The target, an archaeal Sm domain-containing protein: MELTPSQSTSLNVGKKPLMMVAKYINRVIKVRLKNDLVYEGVMVDCDGFMNLVIEKAVEYEGEGRKATYPRILIRGNNIMYIQLLPMLGE

The starting design, a 94-residue minibinder: SNKSAFELFKEFAAYQFANGNPAPIFEEFPDGRGNGFIFAGDKLVIFPLSPKEFQKGLRVVPIMYMIRKIYKKKLPAEELLKEIDKILEKEANQ

Folding the sequences together gives this model.
Amino acid sequence: MELTPSQSTSLNVGKKPLMMVAKYINRVIKVRLKNDLVYEGVMVDCDGFMNLVIEKAVEYEGEGRKATYPRILIRGNNIMYIQLLPMLGE
Amino acid sequence: SNKSAFELFKEFAAYQFANGNPAPIFEEFPDGRGNGFIFAGDKLVIFPLSPKEFQKGLRVVPIMYMIRKIYKKKLPAEELLKEIDKILEKEANQ
Repeated sequence: MELTPSQSTSLNVGKKPLMMVAKYINRVIKVRLKNDLVYEGVMVDCDGFMNLVIEKAVEYEGEGRKATYPRILIRGNNIMYIQLLPMLGE
Repeated sequence: SNKSAFELFKEFAAYQFANGNPAPIFEEFPDGRGNGFIFAGDKLVIFPLSPKEFQKGLRVVPIMYMIRKIYKKKLPAEELLKEIDKILEKEANQ
């Protein structure tokens, strides 16, 4: 069932943005930074400033895979957007 | 006229970007549909997007940063939207 606009609005009335992001701890995400690098990995932590800790991070520049990191911290002020990737229900 | 969910997302994202608000969040589903989430103060505005709209939404954000880099200043939302549309139209014709 799709959410109505009022249900979506009420989910966040009086709530801090961090509580929404925290629901997605342990999800695979893509994070695009303001320098156009993209990191894909498992978000294991976040805070109220949108600082993210990502494990098993793969770094991309355009279509090119640049590097992998076991664990990185991404500063929130460098983020263009966060993309929460689908959970595969295989 | 009735604006598409993508047009509403684009307009709201541009106004928030012009005001320096937090980065959007996108939630993608297995079938390619998704949600765009844009924070406005203590409110979360949710834009349900079709698969094609979701991909266009993801594209809008880096376009806004590219425009800011080219102009070397923050544009008001109306001017920003005009520039976004020019780039999206150009990319659609390639």

The site centred on an exposed target strand. The binder's first strand paired with it through backbone hydrogen bonds from Pro24, Phe26 and Glu28 to target Ile82 and Leu84. The binder's second helix lay against target Arg32, Met80 and Tyr81, while Phe37 and Phe39 of its second strand met Met20 and Pro17 on a target helix. All structures and binding effects described here were computed, not measured.

Round one changed binder glutamate 28 to isoleucine and phenylalanine 37 to tryptophan. Predicted binding went down. Isoleucine could not replace the glutamate's hydrogen bond to target Gln83, and tryptophan may have crowded target Met20, but no reliable pose emerged to test either idea.

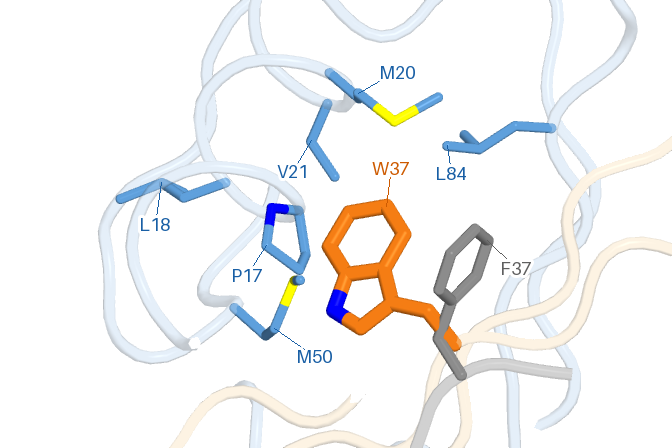
Phenylalanine 37 to tryptophan near target Pro17, Met20 and Val21, with the old side chain gray, the new one orange and target residues blue. Dashes in these pictures mark polar contacts in a single prediction; a bond that most other predictions lack is treated as absent in the text.

Round two swapped glutamate 28 to alanine and phenylalanine 39 to tyrosine. In this variant, modelled recognition of the target about equalled that of the baseline, still the starting design. Both positions lost steady contact, but the pose shifted and binder Glu27 and Phe29 reached target Met19, perhaps compensating. Neither swap was kept.

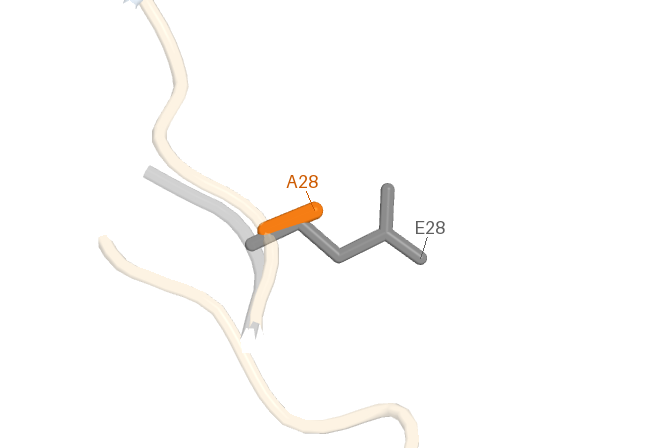
Glutamate 28 to alanine, with the old binder laid onto the new pose.

For leucine 44 to serine, in round three, the model expected binding to rise sharply. On the binder's third strand, leucine had only grazed target Met20. In a shifted pose, serine paired backbone to backbone with target Gly14 and hydrogen-bonded to the Lys15 backbone, while binder Asp42 met target Lys16. A small polar residue apparently let this target loop settle alongside the strand. The variant became the baseline.

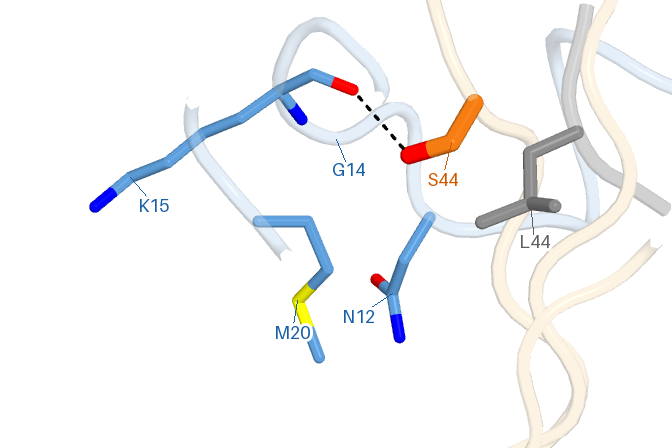
Leucine 44 to serine, with target Asn12, Gly14, Lys15 and Met20.

In round four, isoleucine 46 to threonine likely made a looser binder. Isoleucine had brushed the same target loop, and threonine gained a backbone hydrogen bond to its Asn12. However, the pose moved, and binder Phe6 and Phe9 replaced Phe26 and Leu58 against target Tyr81, an exchange that may have cost more than the bond returned.

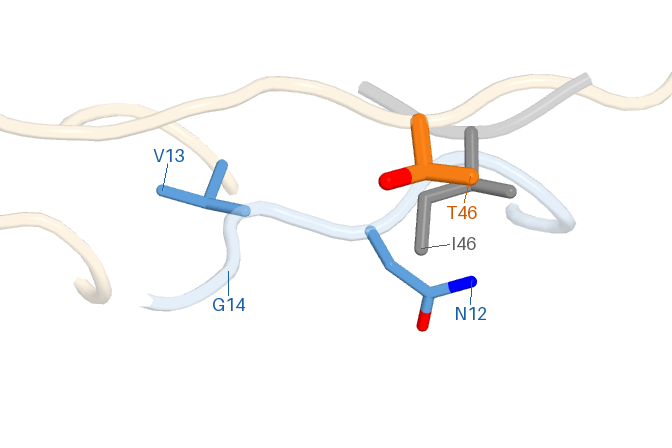
Isoleucine 46 to threonine beside target Asn12, Val13 and Gly14.

The round-five binder, bearing proline 24 to phenylalanine and valine 45 to phenylalanine, was predicted to stick far worse than the baseline. Phe24 kept the backbone bond to target Ile82 and added packing against Tyr81, while Phe45, like valine, touched target Leu11. Yet as the pose shifted, binder Phe26 left target Tyr81 and binder Glu28 lost its bond to Gln83. Neither swap could be blamed alone.

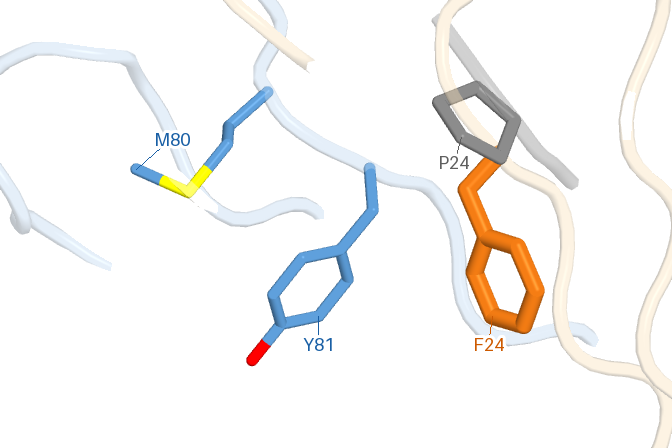
Proline 24 to phenylalanine beside target Met80 and Tyr81.

Round six, valine 45 to phenylalanine with proline 62 to glutamate, seemed binding-neutral in the model. On the second helix, Glu62 kept proline's packing and added a salt bridge to target Arg32 and a hydrogen bond to Tyr81. Binder Arg59 also ceased to sit near the like charge of Arg32. Position 45 lost its hold on target Leu11, possibly cancelling these gains, and the baseline stood.

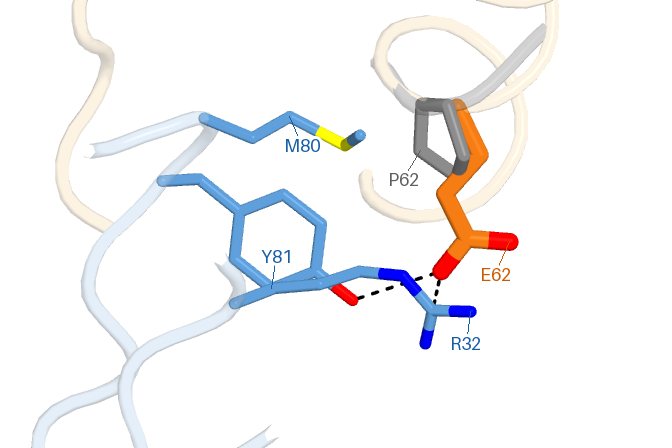
Proline 62 to glutamate among target Arg32, Met80 and Tyr81.

With alanine 23 to isoleucine and proline 48 to valine, in round seven, computed binding went down steeply. Ile23 extended alanine's contact with target Ile79 to Met50 and Ile82, while position 48 had no lasting contact in either form. The binder adopted a different pose, so the extra hydrophobic packing may have come at the expense of the overall fit.

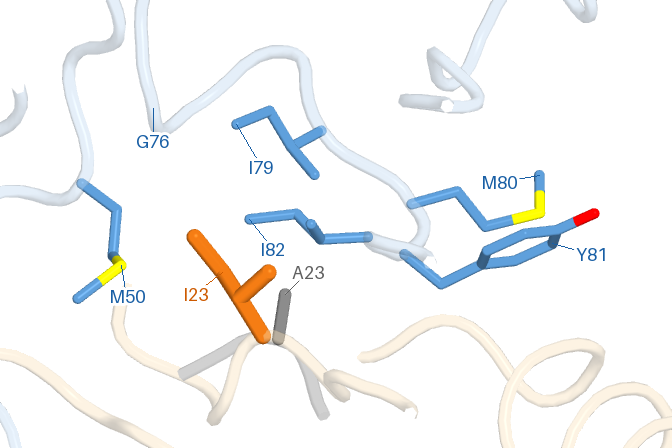
Alanine 23 to isoleucine near target Met50, Ile79 and Ile82.

Round eight changed phenylalanine 12 to valine and isoleucine 25 to tyrosine, and predicted recognition was far poorer than in the baseline. Phe12, on the first helix, had rested on target Leu3, and Ile25, on the first strand, on target Met20, Val21 and Leu84. The binder docked differently, with neither replacement in steady contact. That hydrophobic patch plausibly suited isoleucine better than a long, polar-tipped ring, though the swaps were not separated.

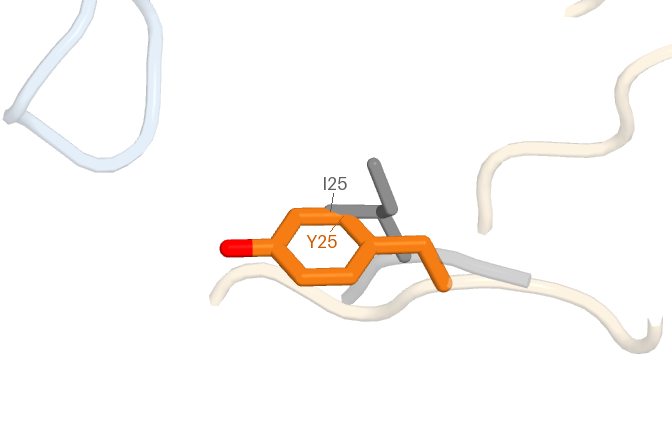
Isoleucine 25 to tyrosine, with the old binder superimposed on the new pose.

For valine 45 to phenylalanine alone, in round nine, the model expected binding to fall. The ring touched target Val13 instead of Leu11, and the shifted pose took binder Phe26 and Leu58 off target Tyr81. Since the same swap had been neutral alongside Glu62, the glutamate had probably offset a penalty in round six.

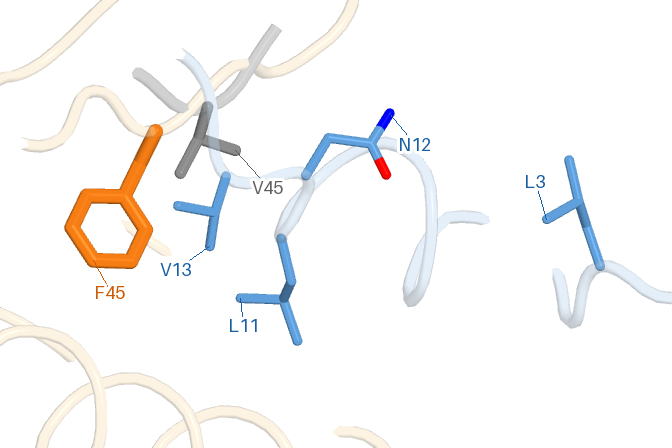
Valine 45 to phenylalanine, with target Leu3, Leu11, Asn12 and Val13.

In round ten, phenylalanine 29 to isoleucine likely made a much looser binder. This first-strand position traded a glancing contact with target Pro86 for packing against Pro17, the pose shifted, and binder Asp42 left target Lys16. These modest changes did not explain so large a loss.

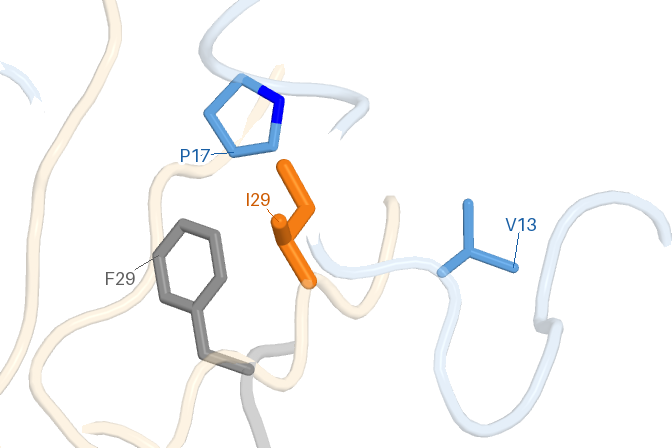
Phenylalanine 29 to isoleucine near target Val13 and Pro17, with the old binder laid onto the new pose.

The binder of round eleven, bearing glutamate 28 to tyrosine and aspartate 42 to glutamine, was expected to stick far worse than the baseline. Tyr28 preserved the contacts with target Leu84 and Pro86 but lost the hydrogen bond to Gln83. In a binder loop, Gln42 still touched target Lys16, now without a complementary charge. Removing two acids may have mattered, but the lost bond alone was a doubtful explanation, since round two had tolerated its absence.

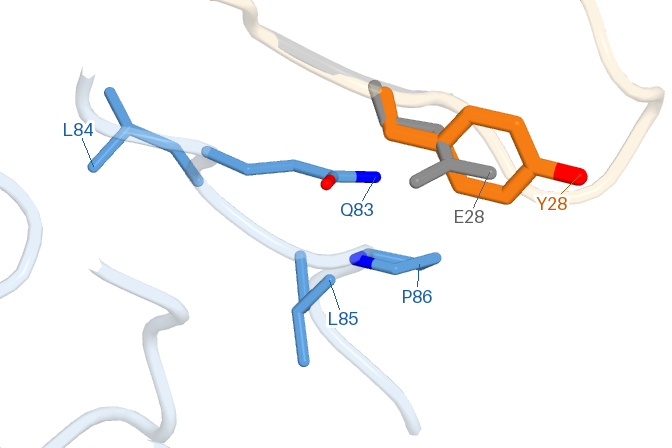
Glutamate 28 to tyrosine beside target Gln83, Leu84, Leu85 and Pro86.

Round twelve, phenylalanine 26 to tyrosine with aspartate 42 to serine, seemed to hurt computed binding badly. Phe26 had occupied the middle of the paired strand, against target Tyr81, and Asp42 had touched target Lys16. The variant could not be placed with confidence, so any cost of burying a hydroxyl or removing a charge remained conjecture.

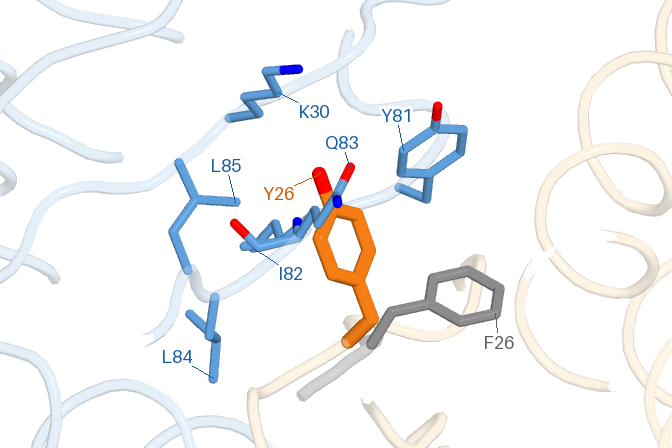
Phenylalanine 26 to tyrosine, laid onto the earlier pose, near target Tyr81, Ile82, Gln83 and Leu84.

Round thirteen swapped proline 24 to isoleucine and phenylalanine 39 to isoleucine, and predicted binding went far down. Pro24 had bonded to the backbone of target Ile82, and Phe39 had covered target Lys16 and Pro17. Again no dependable pose was found, leaving the cause unresolved.

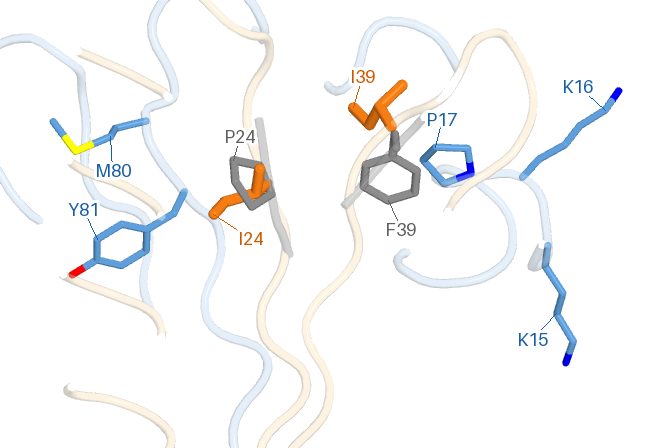
Proline 24 to isoleucine and phenylalanine 39 to isoleucine, with target Lys16, Pro17, Met80 and Tyr81.

In the serine 44 to arginine variant of round fourteen, modelled recognition was much poorer than in the baseline. The hydrogen bonds to target Gly14 and Lys15 vanished, and in a different pose arginine lay against target Met20, near the positive Lys23. Like leucine before it, the side chain was probably too large for pairing with the loop, and charge repulsion may have added to the cost.

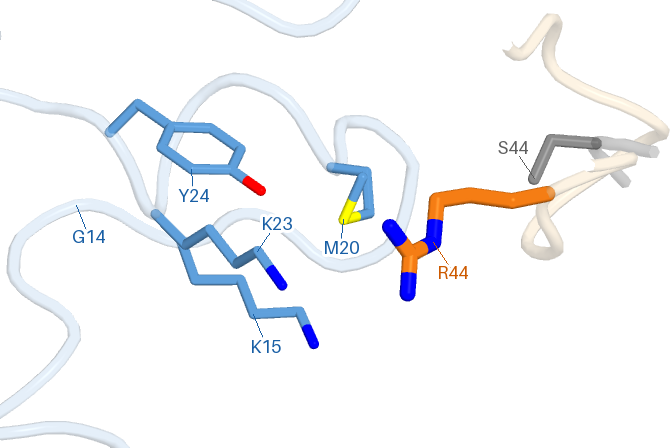
Serine 44 to arginine, with target Gly14, Lys15, Met20 and Lys23.

For phenylalanine 39 to glutamate, in round fifteen, the model expected binding to fall sharply. Glutamate formed a salt bridge with target Lys15, but the binder sat differently and the ring's packing against target Lys16 and Pro17 was gone. An ion pair was apparently a poor substitute for that broad nonpolar contact.

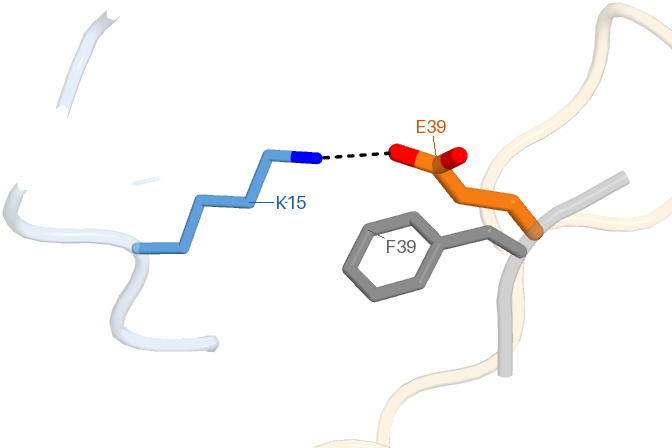
Phenylalanine 39 to glutamate near target Lys15, with the old binder overlaid on the new pose.

In round sixteen, proline 24 to phenylalanine with proline 62 to glutamate likely made a tighter binder than the baseline. Phe24 added packing against target Tyr81 while keeping the backbone bond to Ile82. Glu62 again formed a salt bridge with target Arg32 and a hydrogen bond to Tyr81, and binder Arg59 no longer crowded Arg32. Rounds six and nine pointed to a benefit from the glutamate, whereas the contribution of Phe24 stayed uncertain. Both swaps were kept.

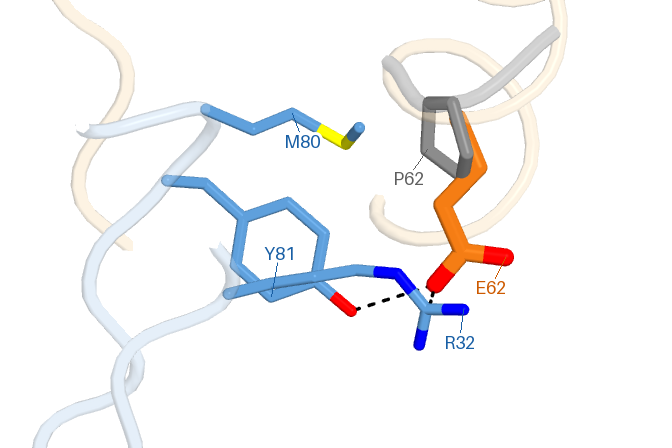
Proline 62 to glutamate beside target Arg32, Met80 and Tyr81.

The round-sixteen variant, carrying Phe24, Ser44 and Glu62, was the best overall, with a confidently modelled interface and predicted binding far better than at the start: SNKSAFELFKEFAAYQFANGNPAFIFEEFPDGRGNGFIFAGDKSVIFPLSPKEFQKGLRVVEIMYMIRKIYKKKLPAEELLKEIDKILEKEANQ

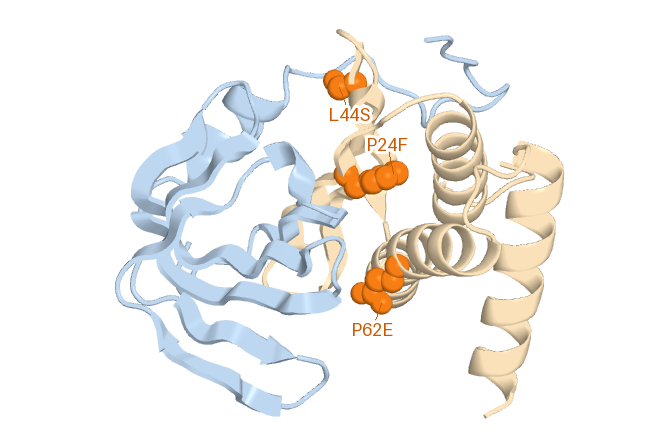
The whole final complex, with the target pale blue, the binder pale orange and side chains that differ from the start as orange spheres.

The predictions favored a binder whose residues 24 to 28 paired with the target strand at Ile82 and Leu84, with hydrophobic Ile25, aromatic Phe26 and hydrogen-bonding Glu27 and Glu28 retained. On one flank, they favored aromatic rings at binder positions 37 and 39 over target Met20 and Pro17, a small polar residue at 44 beside target Gly14, and a compact valine at 45 against target Leu11. On the other, they favored a helix covering target Met80 and Tyr81, with an acid at binder position 62 facing target Arg32. Phe24 was accommodated in that company.

They disfavored large side chains at binder position 44, phenylalanine at 45, threonine at 46, isoleucine at 29 and an acid at 39. Replacing binder Asp42 also fared poorly, though it was tested only in paired swaps. A new local contact seldom improved predicted binding when it displaced the rest of the interface.